A Minibinder for a Rhizobium VbhA Antitoxin Domain

The binder covers a largely helical surface of the antitoxin VbhA domain-containing protein from Rhizobium. Aliphatic and aromatic side chains make up much of this surface, along with several arginines and a short loop between helices.

Target sequence: MSIEGRRAIIARAFNRAKEVGLPLEGSAEFESWLEEWAKGDIDIPILRRRYVELLRARDIAWRNRHVLVE

Starting binder, 82 residues: MSPLLRSFAMISLLMKAIAEEYRRGGGRAPFLPTSYEEFLEDLRERIREFLREVKETGSEEELKIAEALIEKLVREVFFGEQ

Backbone model:
Amino acid sequence: MSIEGRRAIIARAFNRAKEVGLPLEGSAEFESWLEEWAKGDIDIPILRRRYVELLRARDIAWRNRHVLVE
Amino acid sequence: MSPLLRSFAMISLLMKAIAEEYRRGGGRAPFLPTSYEEFLEDLRERIREFLREVKETGSEEELKIAEALIEKLVREVFFGEQ
Repeated sequence: MSIEGRRAIIARAFNRAKEVGLPLEGSAEFESWLEEWAKGDIDIPILRRRYVELLRARDIAWRNRHVLVE
Repeated sequence: MSPLLRSFAMISLLMKAIAEEYRRGGGRAPFLPTSYEEFLEDLRERIREFLREVKETGSEEELKIAEALIEKLVREVFFGEQ
């Protein structure tokens, strides 16, 4: 149904990323958000905002582990 | 690569795949929430928002990368190039 069509779109985007050498996001969080988009629960702007925040949180956590000097 | 650049690069591939779906269906994609025209307008808004964010928080080098990502997306979606 409509979810399956959107899942096919996601699969095509990931295949293209692999072909061009873009590092794929493999986290459970991002995959969950893609499924929410497939179900119609979120839109692309929400998906992007969540992904930016995930990546920013990783940067902060990495810096705290490496004792950043501010 | 910054979170803004990485996120937009990944999301751009999804948006390109969506545009491709509309084109395969002759401008129609019943599985998607908008018309093709609405999708294209939304895409323009996403590009403007991304560029504004990079100009506010990024370096000159990051802006160059952002413009290259935008150029590829625009070529593929609006002009049908690969």

The binder's first helix lies across the target, reaching from target Leu55 at one end to target Ile9 at the other. The loop that follows meets the target's N-terminal region, and the second helix passes target Pro45 and Arg48. All structures and binding outcomes described here are predicted by computation, and none is measured. Each variant carries a mutation in the binder and is compared with the template, meaning the best design up to that point.

1. Leu13Ile is expected to leave binding as it is. In the first helix, binder Leu13 rests against target Ala17 and Leu22. Isoleucine keeps both partners and adds target Ala13, but rebranching a hydrocarbon side chain of the same size appears to offer little. The starting design remains the template.

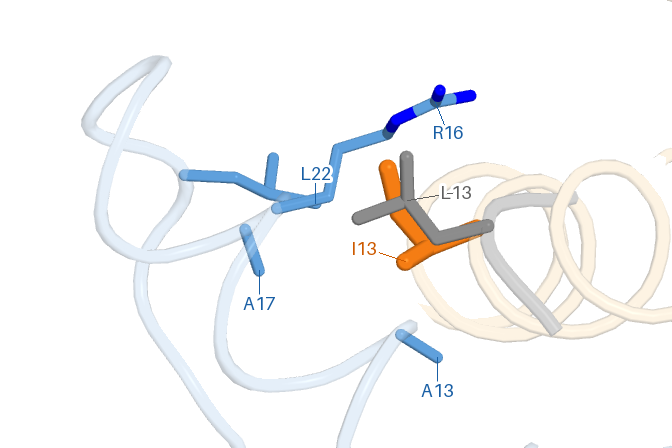
Leu13Ile, with the old side chain in gray, the new one in orange, and target Ala13, Arg16, Ala17 and Leu22 in blue. In every panel, a dashed line is a polar contact in that particular model; the text counts only contacts that most of the models share.

2. Ala9Ile, set against the template, is predicted to be equivalent. The methyl group of binder Ala9, in the first helix, touches Leu22 in the target's loop, whereas the larger isoleucine finds no lasting partner. The original contact therefore seems dispensable. The mutation is not kept.

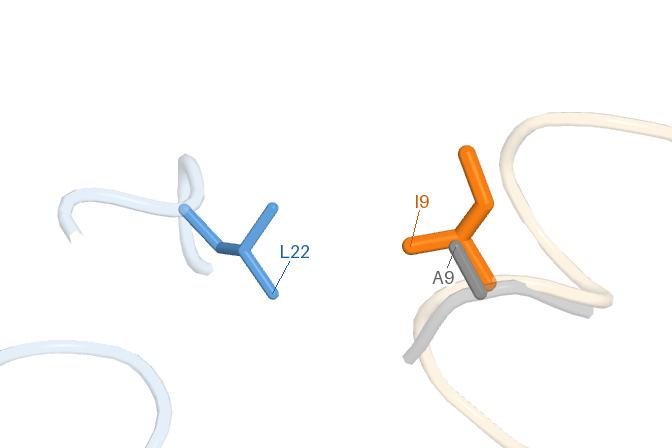
Ala9Ile beside target Leu22.

3. With Glu49Gln, the binder's modelled hold on the target is neither tighter nor looser. Binder Glu49, in the second helix, only grazes target Arg48, and glutamine makes no steady contact. A charge so loosely engaged probably costs little to remove. The template stands.

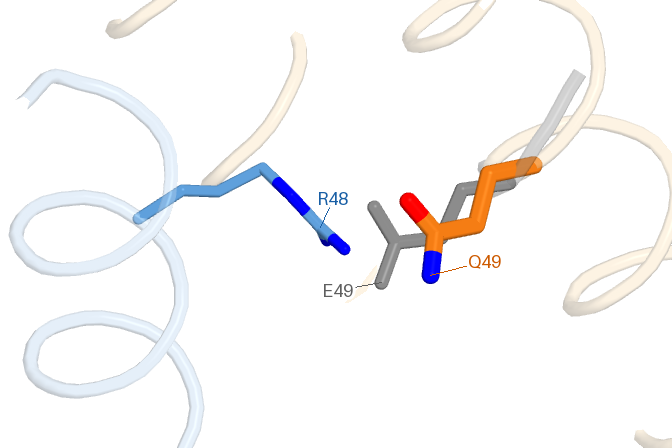
Glu49Gln near target Arg48.

4. After Arg46Glu, the predicted affinity for the target is higher. Binder Arg46, in the second helix, lies against target Pro45. Glutamate preserves that contact and also meets target Arg48, forming a salt bridge with it. Elsewhere, binder Met10 exchanges target Leu24 for Phe14. The likeliest source of the gain is the charge reversal, which places a carboxylate beside a positive group on the target. This variant becomes the template.

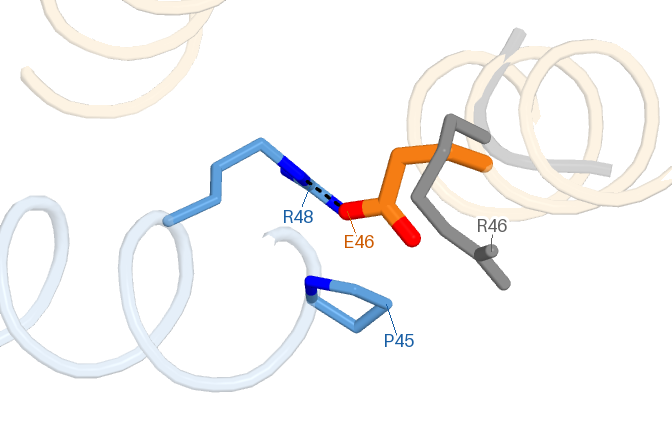
Arg46Glu with target Pro45 and Arg48.

5. Leu4Tyr is expected to make no appreciable difference to binding. Near the start of the first helix, leucine and tyrosine both lean on target Val52. The ring and its hydroxyl find no further partner, which may be why the added size brings nothing. The binder keeps Leu4.

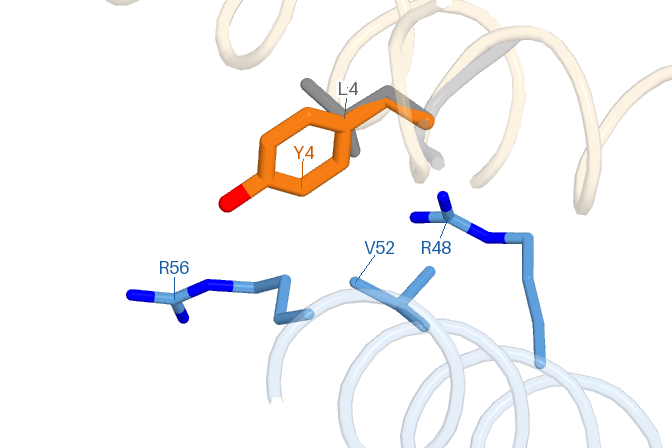
Leu4Tyr with target Arg48, Val52 and Arg56.

6. Phe50Glu is predicted to bind far more weakly than the template. Binder Phe50, in the second helix, scarcely reaches target Arg48, while glutamate forms a salt bridge with it. Binder Leu4 also loses target Val52, but that happens without penalty in variant 3. The contacts thus explain the result poorly. One possibility is that the phenyl ring supports the packing of the binder's own helices, a job unsuited to a charged group. Phenylalanine stays.

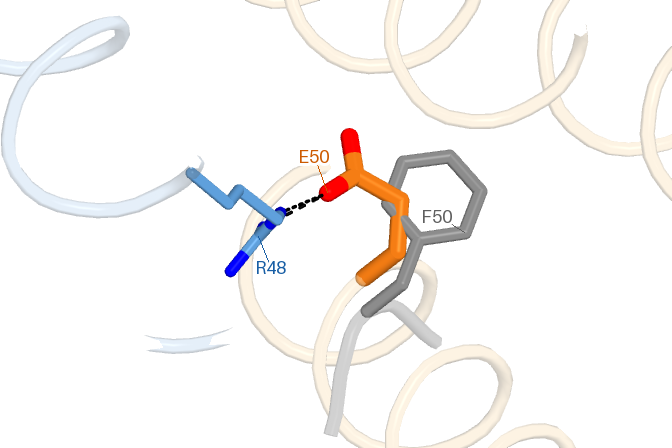
Phe50Glu beside target Arg48.

7. Met10Ile makes the computed hold neither tighter nor looser. From the first helix, binder Met10 reaches into a cluster formed by target Ala13, Phe14, Leu22, Phe30 and Tyr51. Isoleucine retains all but the alanine, suggesting that this largely aromatic site accepts more than one hydrophobic shape. The template keeps methionine.

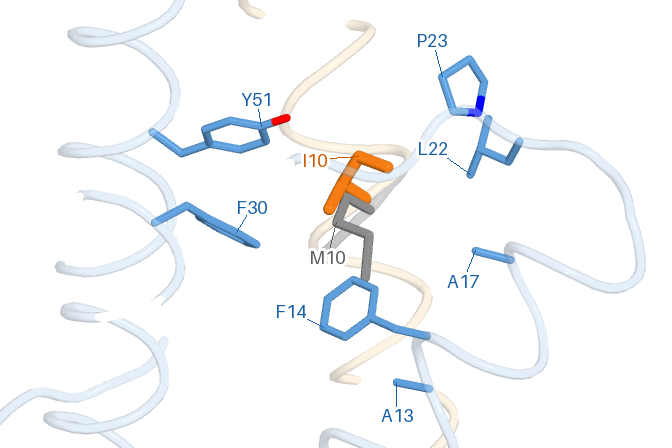
Met10Ile among target residues including Ala13, Phe14, Leu22, Phe30 and Tyr51.

8. After Glu46Lys, the modelled affinity is much lower. Lysine still touches target Pro45, but both the packing and the salt bridge that glutamate makes with target Arg48 disappear. Two basic residues have now fared worse here than glutamate, which supports a preference for complementary charge. Binder Glu46 is retained.

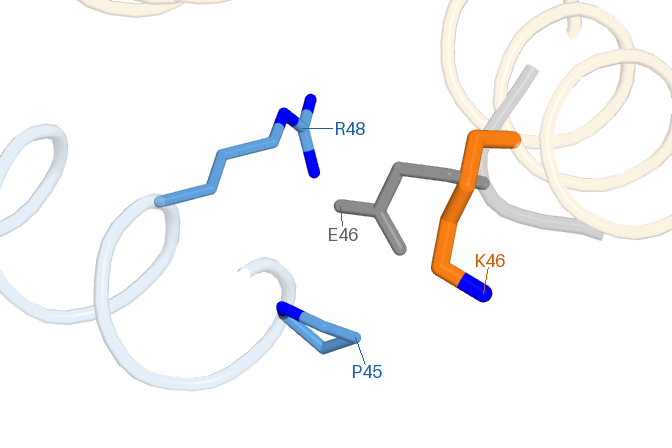
Glu46Lys with target Pro45 and Arg48.

9. Phe31Asp is expected to leave binding about where it is. In the binder's loop, Phe31 covers target Ser2, Gly5, Arg6 and Ile9 and makes a backbone hydrogen bond to that arginine. Aspartate keeps this bond, packs only against the serine, and adds a hydrogen bond to the serine's backbone. The polar gain may offset the lost nonpolar surface. The template is unchanged.

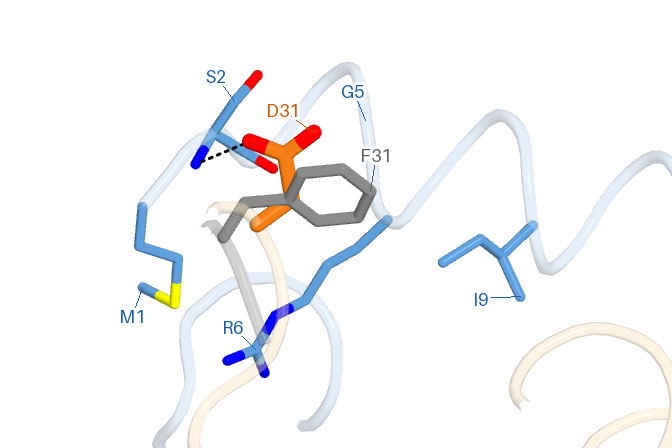
Phe31Asp with target Met1, Ser2, Gly5, Arg6 and Ile9.

10. Leu13Ala and the template are equivalent in predicted binding. In the current template, binder Leu13 contacts target Arg16 and Ala17, whereas alanine touches only target Ala13. Either leucine contributes little, or its loss is balanced by shifts elsewhere, such as a new salt bridge from binder Glu76 to target Arg16. The mutation is not carried forward.

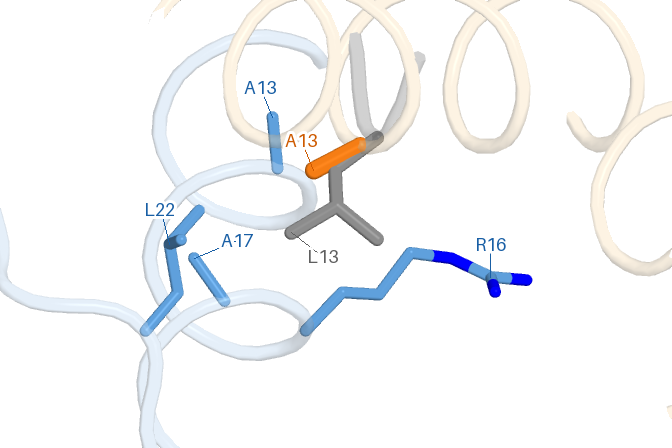
Leu13Ala facing target Ala13, Arg16, Ala17 and Leu22.

11. With Ser7Asp, the modelled hold on the target is far looser. Binder Ser7, in the first helix, fits against target Tyr51 and Val52. Aspartate keeps these neighbours and adds a salt bridge to target Arg48, so the contacts alone do not account for the loss. Plausibly, stripping water from a carboxylate in these close, mostly nonpolar quarters costs more than the ion pair returns. Serine stays.

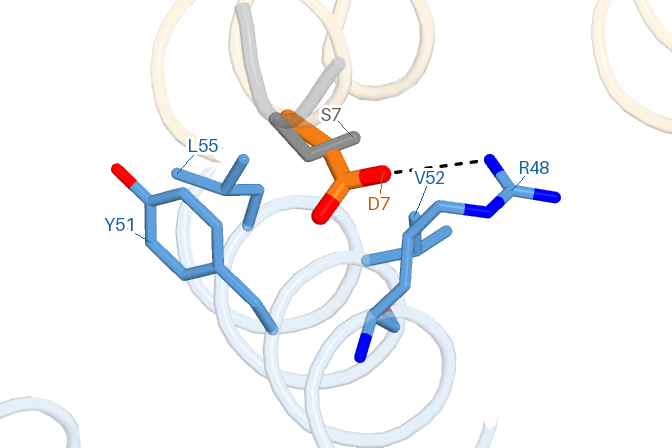
Ser7Asp with target Arg48, Tyr51, Val52 and Leu55.

12. After Glu53Arg, the computed affinity is much lower. Binder Glu53, two turns along the second helix from Glu46, makes its own salt bridge with target Arg48. Arginine has no stable contact with the target, and binder Leu4 also slips from target Val52. The broken ion pair is the probable cause, and the template keeps its glutamate.

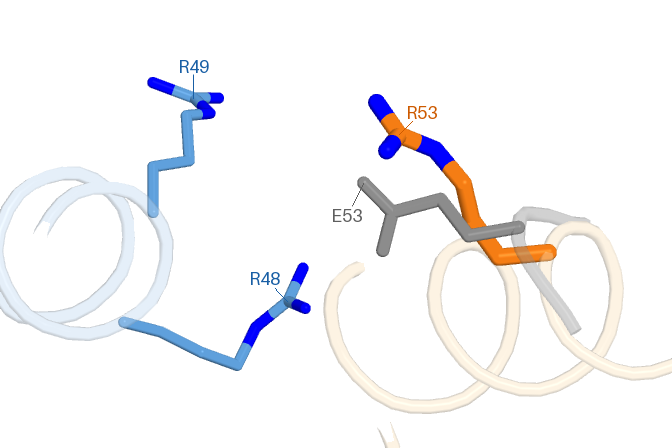
Glu53Arg near target Arg48 and Arg49.

13. Leu13Phe is expected to improve binding. Where leucine meets target Arg16 and Ala17, phenylalanine also spreads over target Ala13, Val20 and Leu22. Elsewhere, binder Arg6 gains a salt bridge with target Asp59, and binder Met10 regains target Leu24. Since isoleucine and alanine each match leucine, the inference is that a benefit requires something broad enough to span this patch, although the accompanying shifts may help. The variant becomes the template, carrying Leu13Phe + Arg46Glu.

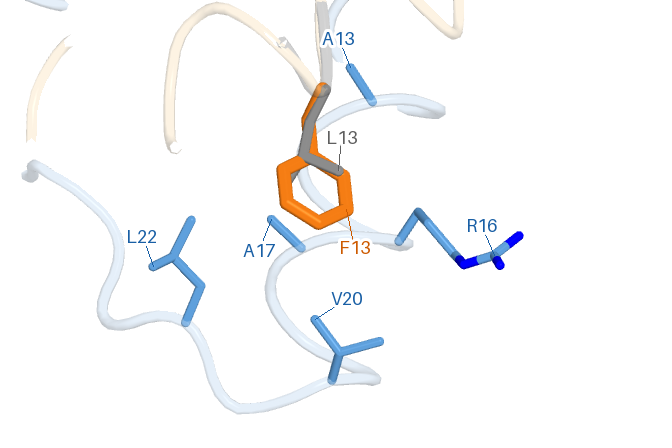
Leu13Phe facing target Ala13, Arg16, Ala17, Val20 and Leu22.

14. Asp42Arg, compared with the new template, is predicted to be equivalent. Neither residue at this position in the second helix makes sustained contact with the target. A charge reversal away from the interface thus appears tolerable, suggesting that the effects at binder positions 46 and 53 are local. The mutation is not adopted.

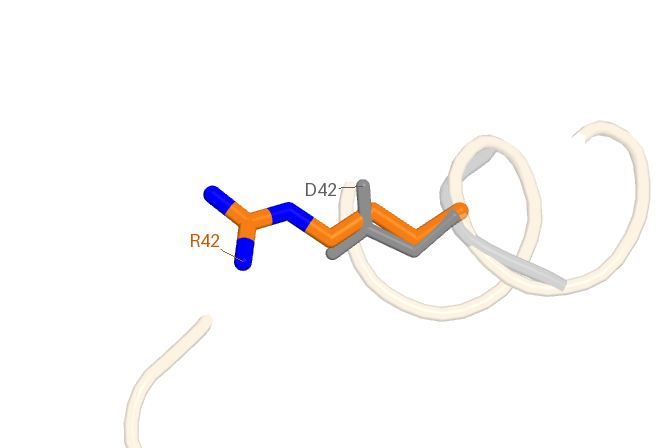
Asp42Arg, with no target residue close enough to be drawn.

15. Pro33Asp neither tightens nor loosens the predicted hold. Binder Pro33, in the loop, just brushes target Arg6. Aspartate forms a salt bridge with this arginine, and neighbouring binder Leu32 comes to touch it too. Competition from water, or the loss of proline's rigidity, may cancel the benefit. The template keeps proline.

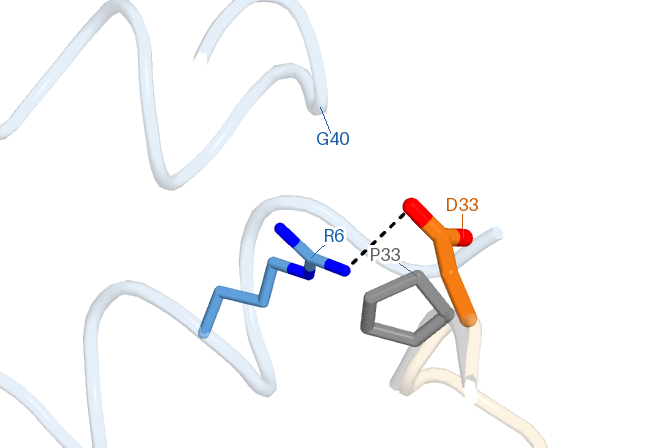
Pro33Asp with target Arg6 and Gly40.

16. After Glu53Arg, now made in the template bearing Phe13, the predicted affinity is again much lower. The salt bridge to target Arg48 is lost, and this time the new arginine lies near the like charge of target Arg56. The more extensive packing at binder position 13 apparently cannot compensate. Binder Glu53 stays.

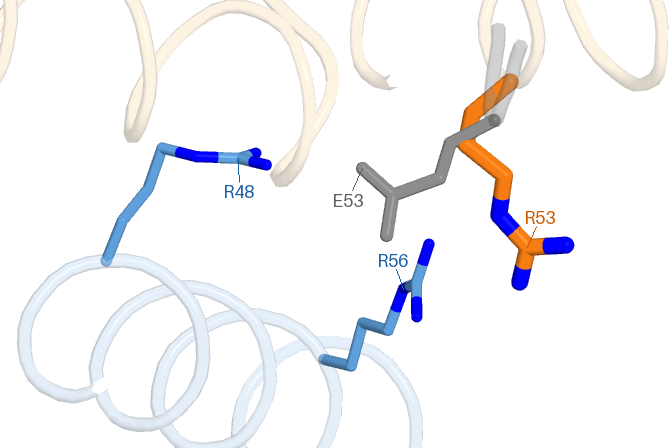
Glu53Arg near target Arg48 and Arg56.

17. Glu46Tyr is expected to weaken binding greatly. Tyrosine still lies against target Arg48, but it gives up the salt bridge and the contact with target Pro45. Together with the arginine and lysine results, this suggests that the position needs the negative charge itself, and that merely avoiding a positive one is not enough. The template is retained.

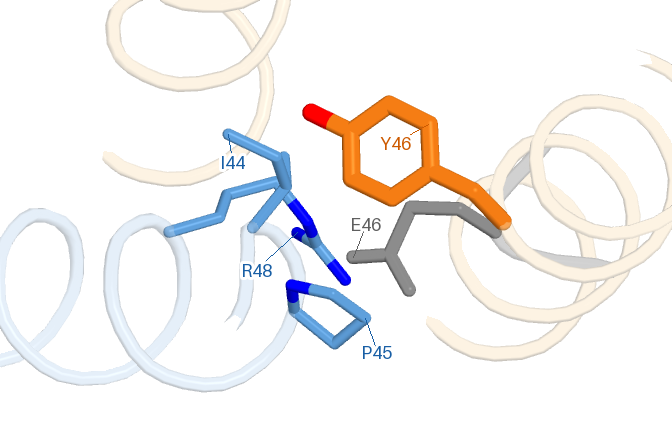
Glu46Tyr with target Ile44, Pro45 and Arg48.

The best design overall is variant 13, Leu13Phe + Arg46Glu. It is predicted to bind far better than the starting design, and its interface is modelled with confidence.

Final sequence: MSPLLRSFAMISFLMKAIAEEYRRGGGRAPFLPTSYEEFLEDLREEIREFLREVKETGSEEELKIAEALIEKLVREVFFGEQ

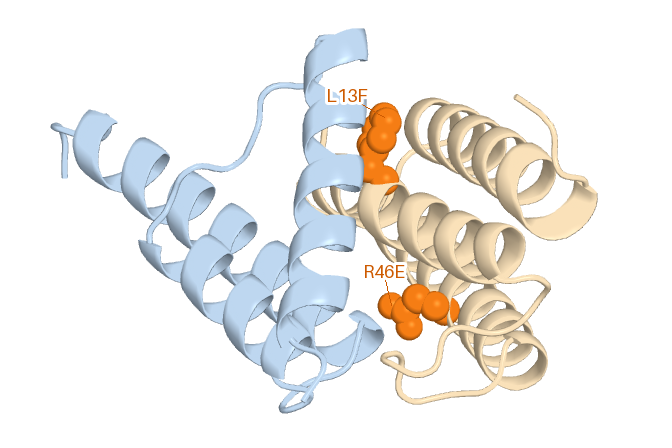
The final complex, with the target in pale blue, the binder in pale orange, and the side chains changed by Leu13Phe + Arg46Glu as orange spheres.

The predictions favor a binder whose first helix presents a long nonpolar face. At binder position 13, an aromatic ring spanning target Ala13, Arg16, Ala17, Val20 and Leu22 does better than the aliphatic residues tried. At position 10, either methionine or isoleucine suits the cluster around target Phe14, Phe30 and Tyr51, while position 7 prefers small, neutral serine to aspartate. Binder Ile11, Leu14, Met15, Ile18 and the loop residue Leu32 cover the surface around target Trp37, Ile44 and Leu47, and binder Glu20 and Glu21 pair with target Arg12, though no variant tests these residues.

On the second helix, the predictions favor glutamates at both positions 46 and 53, each paired with target Arg48, and the retention of phenylalanine at position 50. They argue against a basic residue in place of either glutamate, and against tyrosine at 46. They also argue against adding an acid wherever an arginine is within reach: the new salt bridge from binder position 33 brings no computed gain, and those from positions 7 and 50 come with large predicted losses.